The target is a DUF4258 domain-containing protein from Syntrophomonadaceae.

Target sequence: MDILQVIRKLAADGEYEVTSHCLTEMDKDSISLDQIENTILYGNISKRNPKQERYTFKWKTIMCCIEMVRDGNVFYMTVITAGRERR

Starting nanobody, numbered sequentially along the chain: EVQLVESGGGLVQPGGSLRLSCAASGYTISDLFMGWYRQAPGKGREFVAAINDGGHTLYADSVKGRFTISRDNSKNTVYLQMNSLRAEDTAVYYCAAGLFVRLRSDYWGQGTQVTVSS

Predicted complex (target, then binder):
Amino acid sequence: MDILQVIRKLAADGEYEVTSHCLTEMDKDSISLDQIENTILYGNISKRNPKQERYTFKWKTIMCCIEMVRDGNVFYMTVITAGRERR
Amino acid sequence: EVQLVESGGGLVQPGGSLRLSCAASGYTISDLFMGWYRQAPGKGREFVAAINDGGHTLYADSVKGRFTISRDNSKNTVYLQMNSLRAEDTAVYYCAAGLFVRLRSDYWGQGTQVTVSS
């Protein structure tokens, strides 16, 4: 299973965390958890940073960045930033 | 470890109000979210509201404008003020503390029943 399939499965299963900073951003931009999940599930990867295991997704006007941490065969996913694109 | 004690559930008529409380003990939770989840009969557990240490909040769309999460740091307690209650709000409400996870099973409370019925 490639890393994108893992990321999307974790999002679909609700198996992820959101940082306090990301919650602040979501509050400010009125972004819901459902919108974050949809962005990961249906959006396109707009940026990859393999060194930091960070992946940025965009769907409609919403972007979010997730970070993956691997510990053996277990993956942990954290949403570290989110926002609305300027129009 | 963090211990969470929920209270304030009960039976209420549609349009009524309830205030849920969650007292946390056993740990300093400075970087942790506090939040509320609920589970209706025959359904999965769903996110209701969360508040961070900076006081920023996140609400499920289904409760936004009707429910208010708040925190009293001096009592290490989180509240959920529920107004304009509807039948679909009927559920067991769970308090959680920790890193925010939408559907994880790492809840720490036993839950408090809220029933909205004529």

All structures and effects on binding here are computed predictions, not measurements.

## Round 1

Can you estimate whether Phe33→Trp and Arg104→Ala in the binder improve, impair or maintain binding?

Result: They likely impair it greatly, so the starting design remains the incumbent, the best so far. Phe33 in CDR1 rests against target Thr19, Ser20 and Leu23, while Arg104 in CDR3 has no steady partner. The variant cannot be placed reliably. Tryptophan may be too bulky here, but neither change is tested alone.

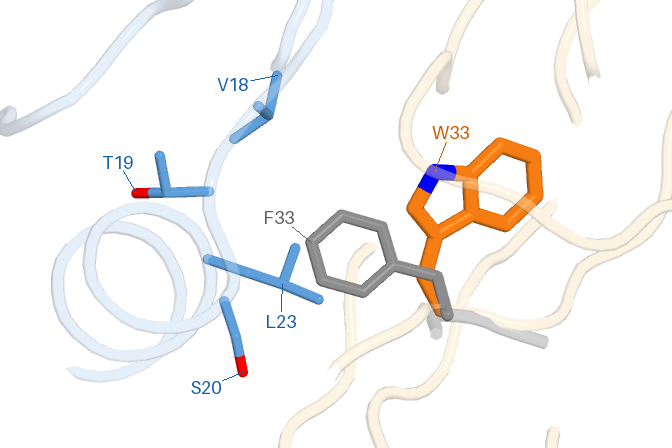
Phe33→Trp near target Thr19, Ser20 and Leu23, with the old side chain gray, the new one orange and target residues blue. In every panel, a dashed line is a polar contact in that particular model; the text counts only contacts that most of the models share.

## Round 2

What effect do Leu99→Gly and Arg102→Leu have on how well the binder recognises the target?

Result: Predicted recognition looks essentially the same, and the incumbent stays. CDR3 position 99 makes no steady contact either way. Arg102 only grazes target Gly14 and Tyr16, whereas leucine settles against the largely hydrophobic Tyr16, Val18 and Leu33. The added packing brings no clear benefit.

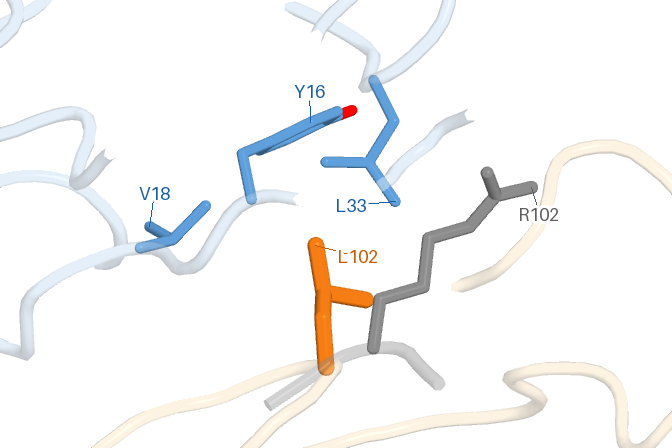
Arg102→Leu beside target Tyr16, Val18 and Leu33, with the old binder laid onto the new pose.

## Round 3

How do Ala50→Ser and Arg102→Lys alter the way the binder recognises the target?

Result: Predicted recognition worsens sharply, and both are dropped. Ala50 in CDR2 only brushes target Leu23, and Arg102 is just as lightly engaged. Such faint contacts do not explain why the variant has no dependable pose.

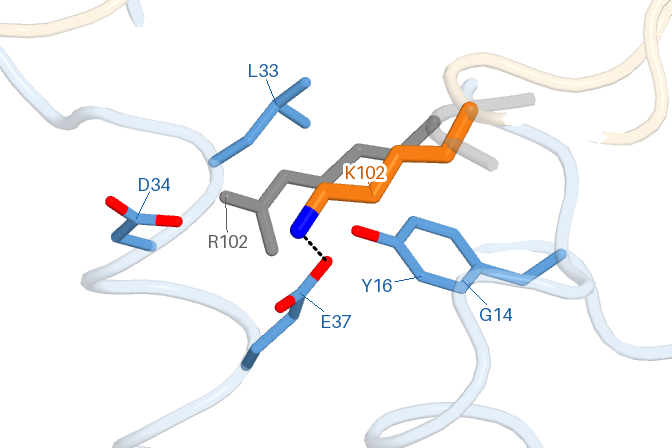
Arg102→Lys near target Gly14, Tyr16 and Glu37.

## Round 4

Does the variant with Leu58→Phe, Phe100→Ser and Leu103→Tyr bind more tightly than the incumbent?

Result: No, it is predicted to bind far less tightly and is discarded. Leu58 in CDR2 nestles against target Leu23, Met26 and Leu33, while the two CDR3 residues make little contact. No convincing complex emerges, perhaps because a rigid ring fits that hydrophobic patch poorly.

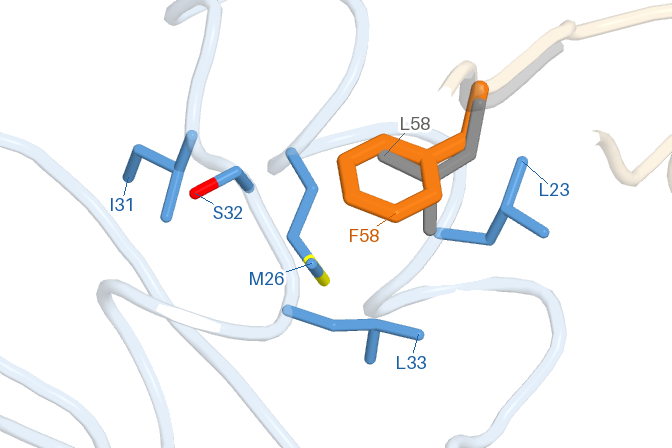
Leu58→Phe near target Leu23, Met26 and Leu33, overlaid on the incumbent's pose.

## Round 5

Would you expect Asn52→Tyr, Leu99→Phe and Arg102→Leu to improve, impair or maintain binding?

Result: They likely impair it severely, and the incumbent stands. Asn52 in CDR2 hydrogen-bonds to target Ser20 and Thr24, whereas the variant finds no reliable placement. Since Leu102 is tolerated in round 2, suspicion falls on the new rings, especially the one replacing this compact polar residue.

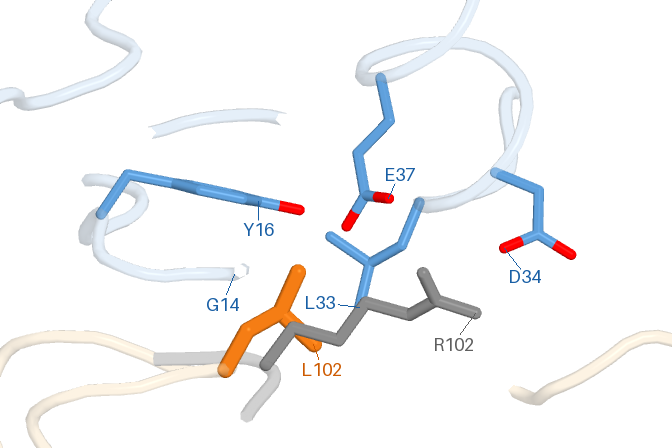
Arg102→Leu near target Gly14 and Tyr16, overlaid on the incumbent's pose.

## Round 6

Can you work out the effect of Asp31→Asn and Val101→Leu on recognition?

Result: Predicted recognition improves, making this the incumbent. Position 31 in CDR1 has no steady contact before or after. In CDR3, Leu101 lies against target Val18 and forms a backbone-to-backbone hydrogen bond with it, which valine did not. Binder Phe100 gains packing against target Glu17 and Thr19, and binder Arg102 a salt bridge to that glutamate. The longer side chain may help seat the whole loop.

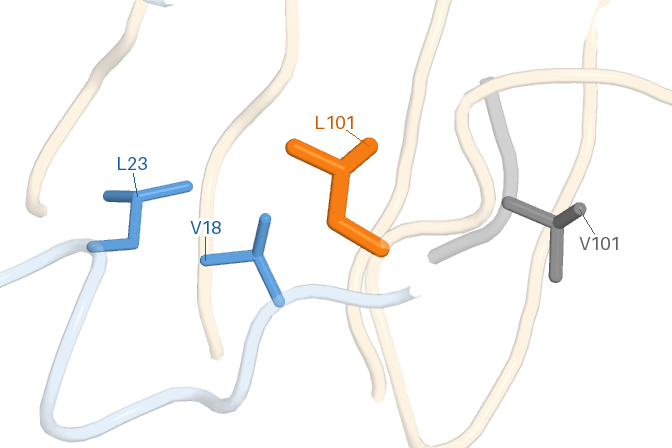
Val101→Leu beside target Val18 and Leu23, with the old binder laid onto the new pose.

## Round 7

How do Phe33→Ser and Leu58→Met alter recognition?

Result: Modelled recognition becomes much worse, so neither is kept. Both original residues touch target Leu23, and the variant has no trustworthy pose. A small polar serine and a more flexible methionine may cover that hydrophobic surface poorly.

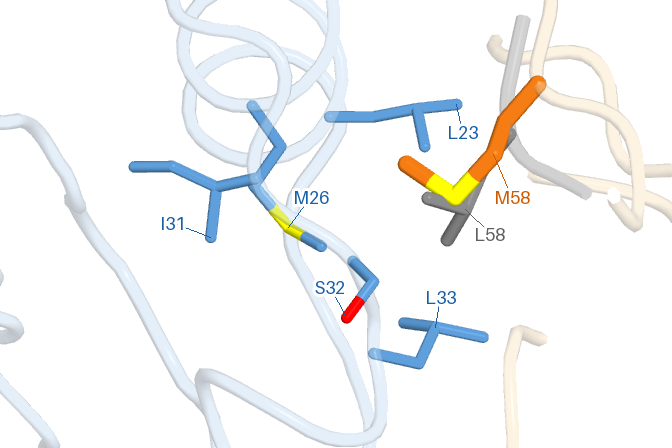
Leu58→Met near target Leu23, Met26 and Leu33.

## Round 8

Does the variant with Asp53→Glu, Phe100→Tyr and Leu103→Gly bind more tightly than the incumbent?

Result: Yes, it is predicted to bind more tightly, and all three carry forward. Glu53 in CDR2 preserves a hydrogen bond to target Ser20, and Tyr100 adds target Val18 to its contacts. Gly103 gives up leucine's backbone bond to target Tyr16 and its packing on Tyr16 and Leu33.

Binder Leu101 now reaches target Leu33, while binder Arg102 trades its salt bridge for hydrogen bonds to target Tyr16 and the Gly14 backbone. Glycine's flexibility may permit this rearrangement, though no change is isolated.

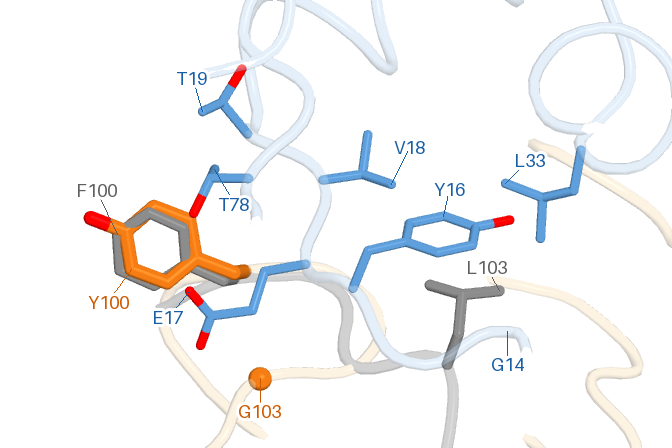
Phe100→Tyr and Leu103→Gly near target Tyr16, Glu17, Val18 and Thr19.

## Round 9

Do you estimate that Asn52→Tyr and Thr57→Asn improve, impair or maintain binding?

Result: They likely impair it greatly and are set aside. The variant's placement is uncertain. Thr57 in CDR2 bonds to target Asp27 through its backbone, which asparagine could also do, so losing Asn52's hydrogen bonds seems the likelier cause.

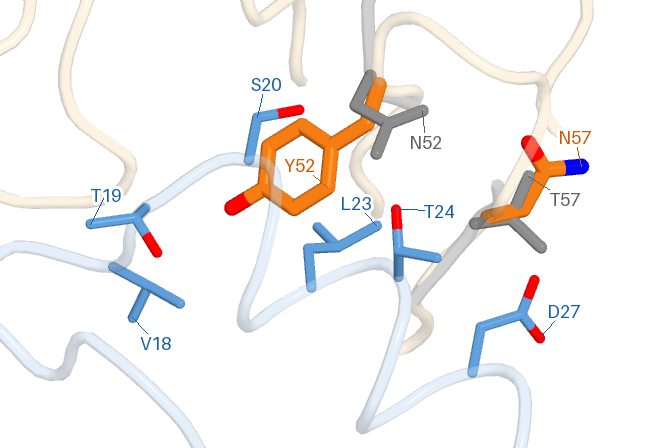
Asn52→Tyr and Thr57→Asn near target Ser20, Thr24 and Asp27, overlaid on the incumbent's pose.

## Round 10

What happens to recognition with Thr57→Tyr, Tyr100→Met and Leu101→Tyr?

Result: Predicted recognition suffers badly, and the incumbent holds. The binder shifts, losing its backbone bonds to target Asp27 and Val18. Tyr57 merely skims target Leu23, and Met100 and Tyr101 find no steady partners. New contacts elsewhere, including framework Tyr37 against target Glu17, apparently cannot compensate.

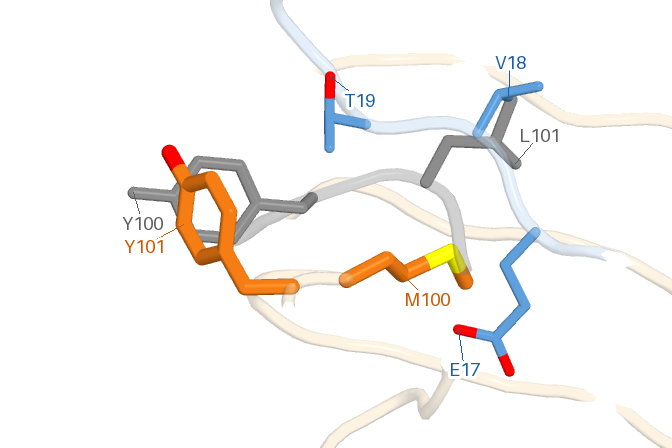
Leu101→Tyr and Tyr100→Met near target Glu17, Val18 and Thr19, with the old binder laid onto the new pose.

## Round 11

How do Phe33→Ile, His56→Ser and Asp106→Thr alter recognition?

Result: Predicted recognition improves, giving a new incumbent. Ile33 keeps phenylalanine's packing on target Ser20 and Leu23 but releases Thr19. In CDR2, Ser56 hydrogen-bonds to target Thr24, where histidine bonded to Asp27. Position 106 in CDR3 remains without steady contact.

Binder Tyr100 gains target Thr78, while binder Arg102 loses a hydrogen bond to target Tyr16 and a salt bridge to Glu37. Smaller side chains may fit the target's helix better, but the credit belongs to the set.

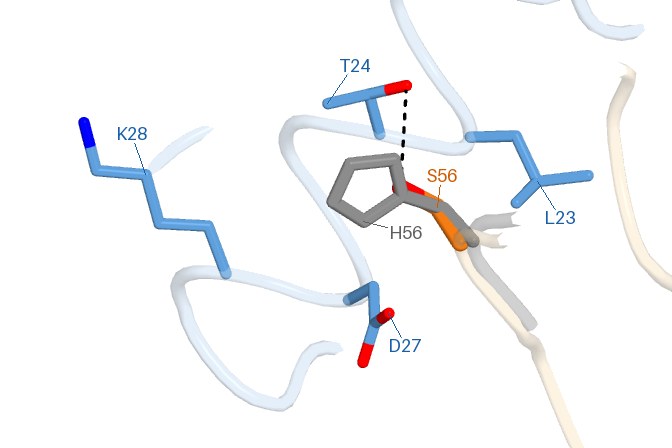
His56→Ser beside target Thr24, Asp27 and Lys28.

## Round 12

Does the variant with Ile33→Asp and Glu53→Ser bind more tightly than the incumbent?

Result: No, it is expected to bind far less tightly and is dropped. Asp33 hydrogen-bonds to target Ser20 but abandons Leu23, and Ser53 loses glutamate's bond to Ser20. Binder Ser56 and Tyr100 also shed contacts. A charge probably suits the hydrophobic surface beside position 33 poorly.

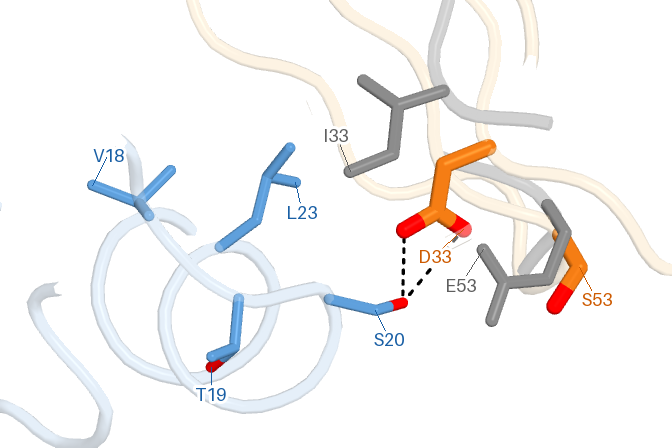
Ile33→Asp and Glu53→Ser near target Ser20 and Leu23.

## Round 13

Would you estimate that Thr28→Ser, Tyr100→Arg and Thr106→Asp improve, impair or maintain binding?

Result: They likely maintain it, and the incumbent stays. Binder positions 28 and 106 have no steady partners either way. Arg100 keeps tyrosine's packing, plausibly through its long side chain, and adds a salt bridge to target Glu17 and a hydrogen bond to Thr78. The cost of shedding water may offset these polar gains.

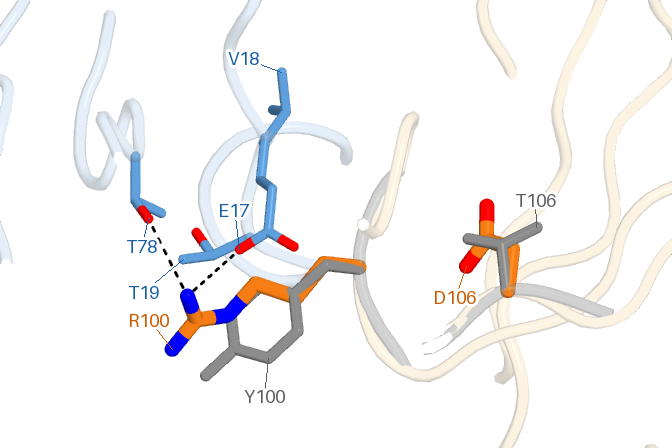
Tyr100→Arg and Thr106→Asp, with target Glu17, Val18, Thr19 and Thr78.

## Round 14

What effect do Ser56→Arg, Tyr100→Ile and Arg104→Lys have on recognition?

Result: Computed recognition suffers greatly, and none is retained. In the incumbent, Arg104 now forms a salt bridge and a backbone hydrogen bond with target Glu17 and leans on Tyr76. The variant has no credible pose. Lysine may not reproduce those contacts, Arg56 may crowd the target's helix, or Ile100 may lack reach.

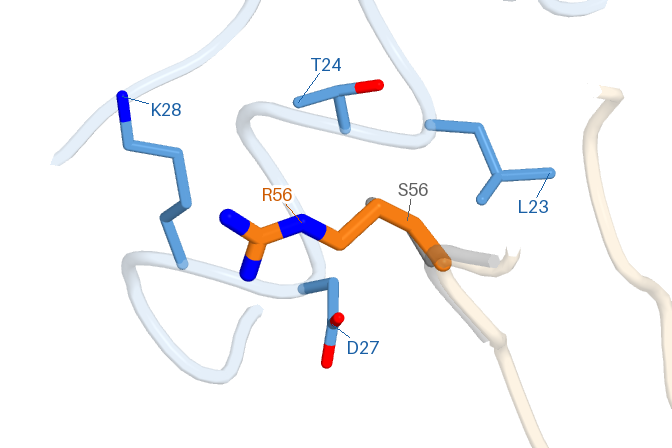
Ser56→Arg near target Thr24, Asp27 and Lys28.

## Round 15

How do Asn52→Leu, Thr57→Tyr and Arg102→Lys alter recognition?

Result: Predicted recognition worsens greatly, leaving the incumbent in place. Tyr57 and Lys102 preserve their predecessors' contacts. Leu52 touches target Ser20 and Leu23 but lacks asparagine's hydrogen bonds, and binder Glu53 and Ser56 lose theirs too. This suggests that the CDR2 polar network matters.

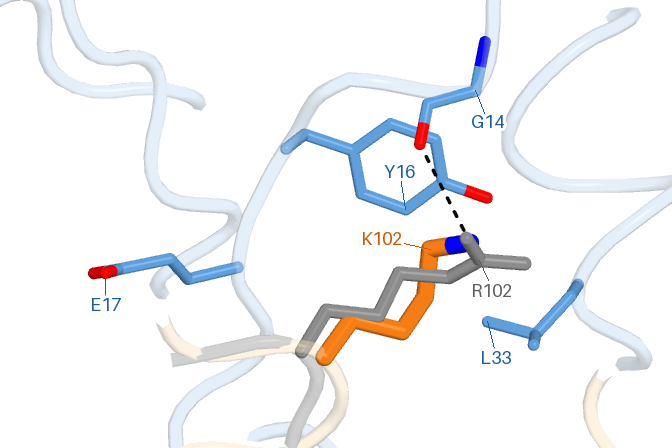
Arg102→Lys beside target Gly14 and Tyr16.

## Round 16

Does the variant with Leu58→Tyr and Arg102→Asn bind more tightly than the incumbent?

Result: No, its predicted binding is far weaker, and it is discarded. It cannot be positioned with confidence. As in round 4, a ring at 58 may crowd target Leu23, Met26 and Leu33, though the shorter Asn102 could also miss target Gly14 and Tyr16.

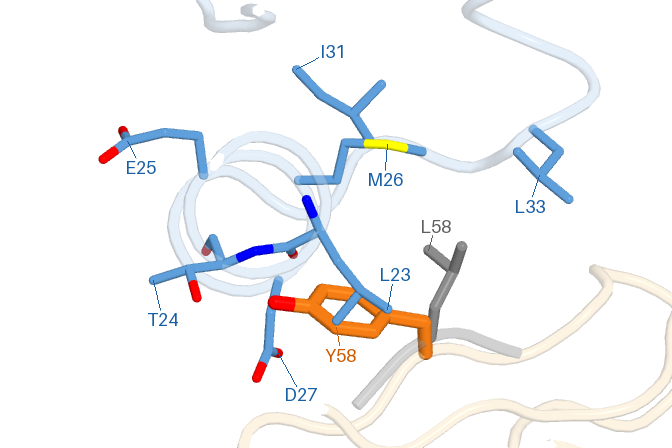
Leu58→Tyr near target Leu23, Met26 and Leu33, overlaid on the incumbent's pose.

## Round 17

Can you estimate whether Ile33→Arg, Asn52→Trp and Tyr100→Gly improve, impair or maintain binding?

Result: They likely impair it severely, and the incumbent remains. No reliable complex is found. Charge beside target Leu23, bulk at Ser20 and Thr24, and lost packing along Glu17 to Thr19 could each contribute.

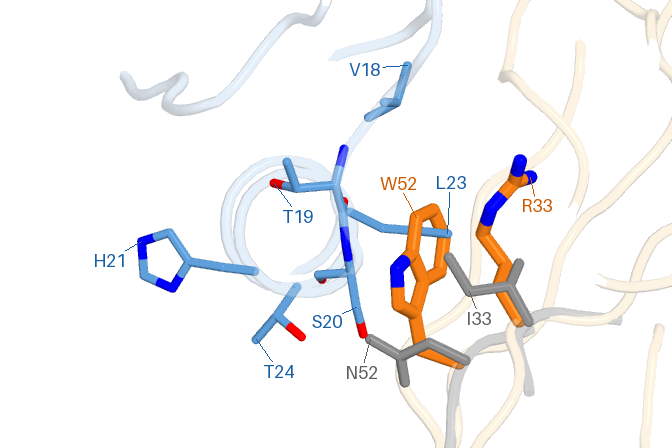
Asn52→Trp and Ile33→Arg near target Ser20, Leu23 and Thr24, overlaid on the incumbent's pose.

## What the predictions favor

The best design overall comes from round 11: EVQLVESGGGLVQPGGSLRLSCAASGYTISNLIMGWYRQAPGKGREFVAAINEGGSTLYADSVKGRFTISRDNSKNTVYLQMNSLRAEDTAVYYCAAGLYLRGRSTYWGQGTQVTVSS

It carries Asp31→Asn, Phe33→Ile, Asp53→Glu, His56→Ser, Phe100→Tyr, Val101→Leu, Leu103→Gly and Asp106→Thr. Its predicted binding is far better than the starting design's, and its interface is confidently modelled.

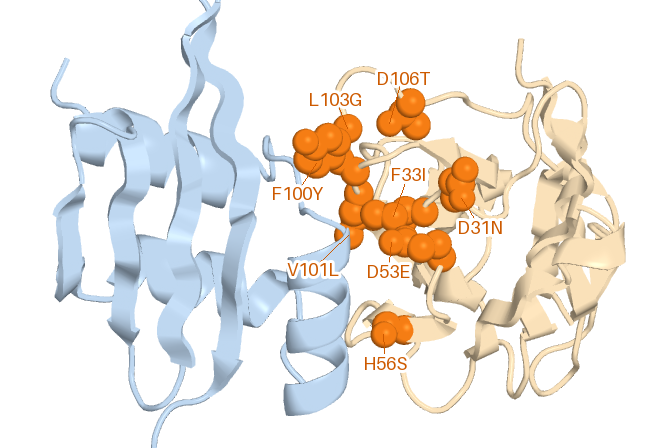
The final complex, with the target pale blue, the binder pale orange and side chains that differ from the start as orange spheres.

Along the target's helix, the predictions favor hydrophobic Ile33 and Leu58 against target Leu23. Beside them, polar binder residues Asn52, Glu53 and Ser56 form hydrogen bonds with target Ser20 or Thr24, and the backbone of binder Thr57 holds target Asp27. Framework Phe47 covers target Leu33.

Along the target's loop, they favor leucine at binder position 101, paired by its backbone with target Val18, and a long side chain such as tyrosine or arginine at 100. Binder Arg102 and Arg104 engage target Gly14 and Glu17, respectively.

They disfavor variants with rings at binder position 58, hydrophobic or aromatic replacements for Asn52, or tryptophan, serine or a charge at 33. Because the changes always come in groups, these preferences are inferences, and extra contacts alone do not guarantee better predicted binding.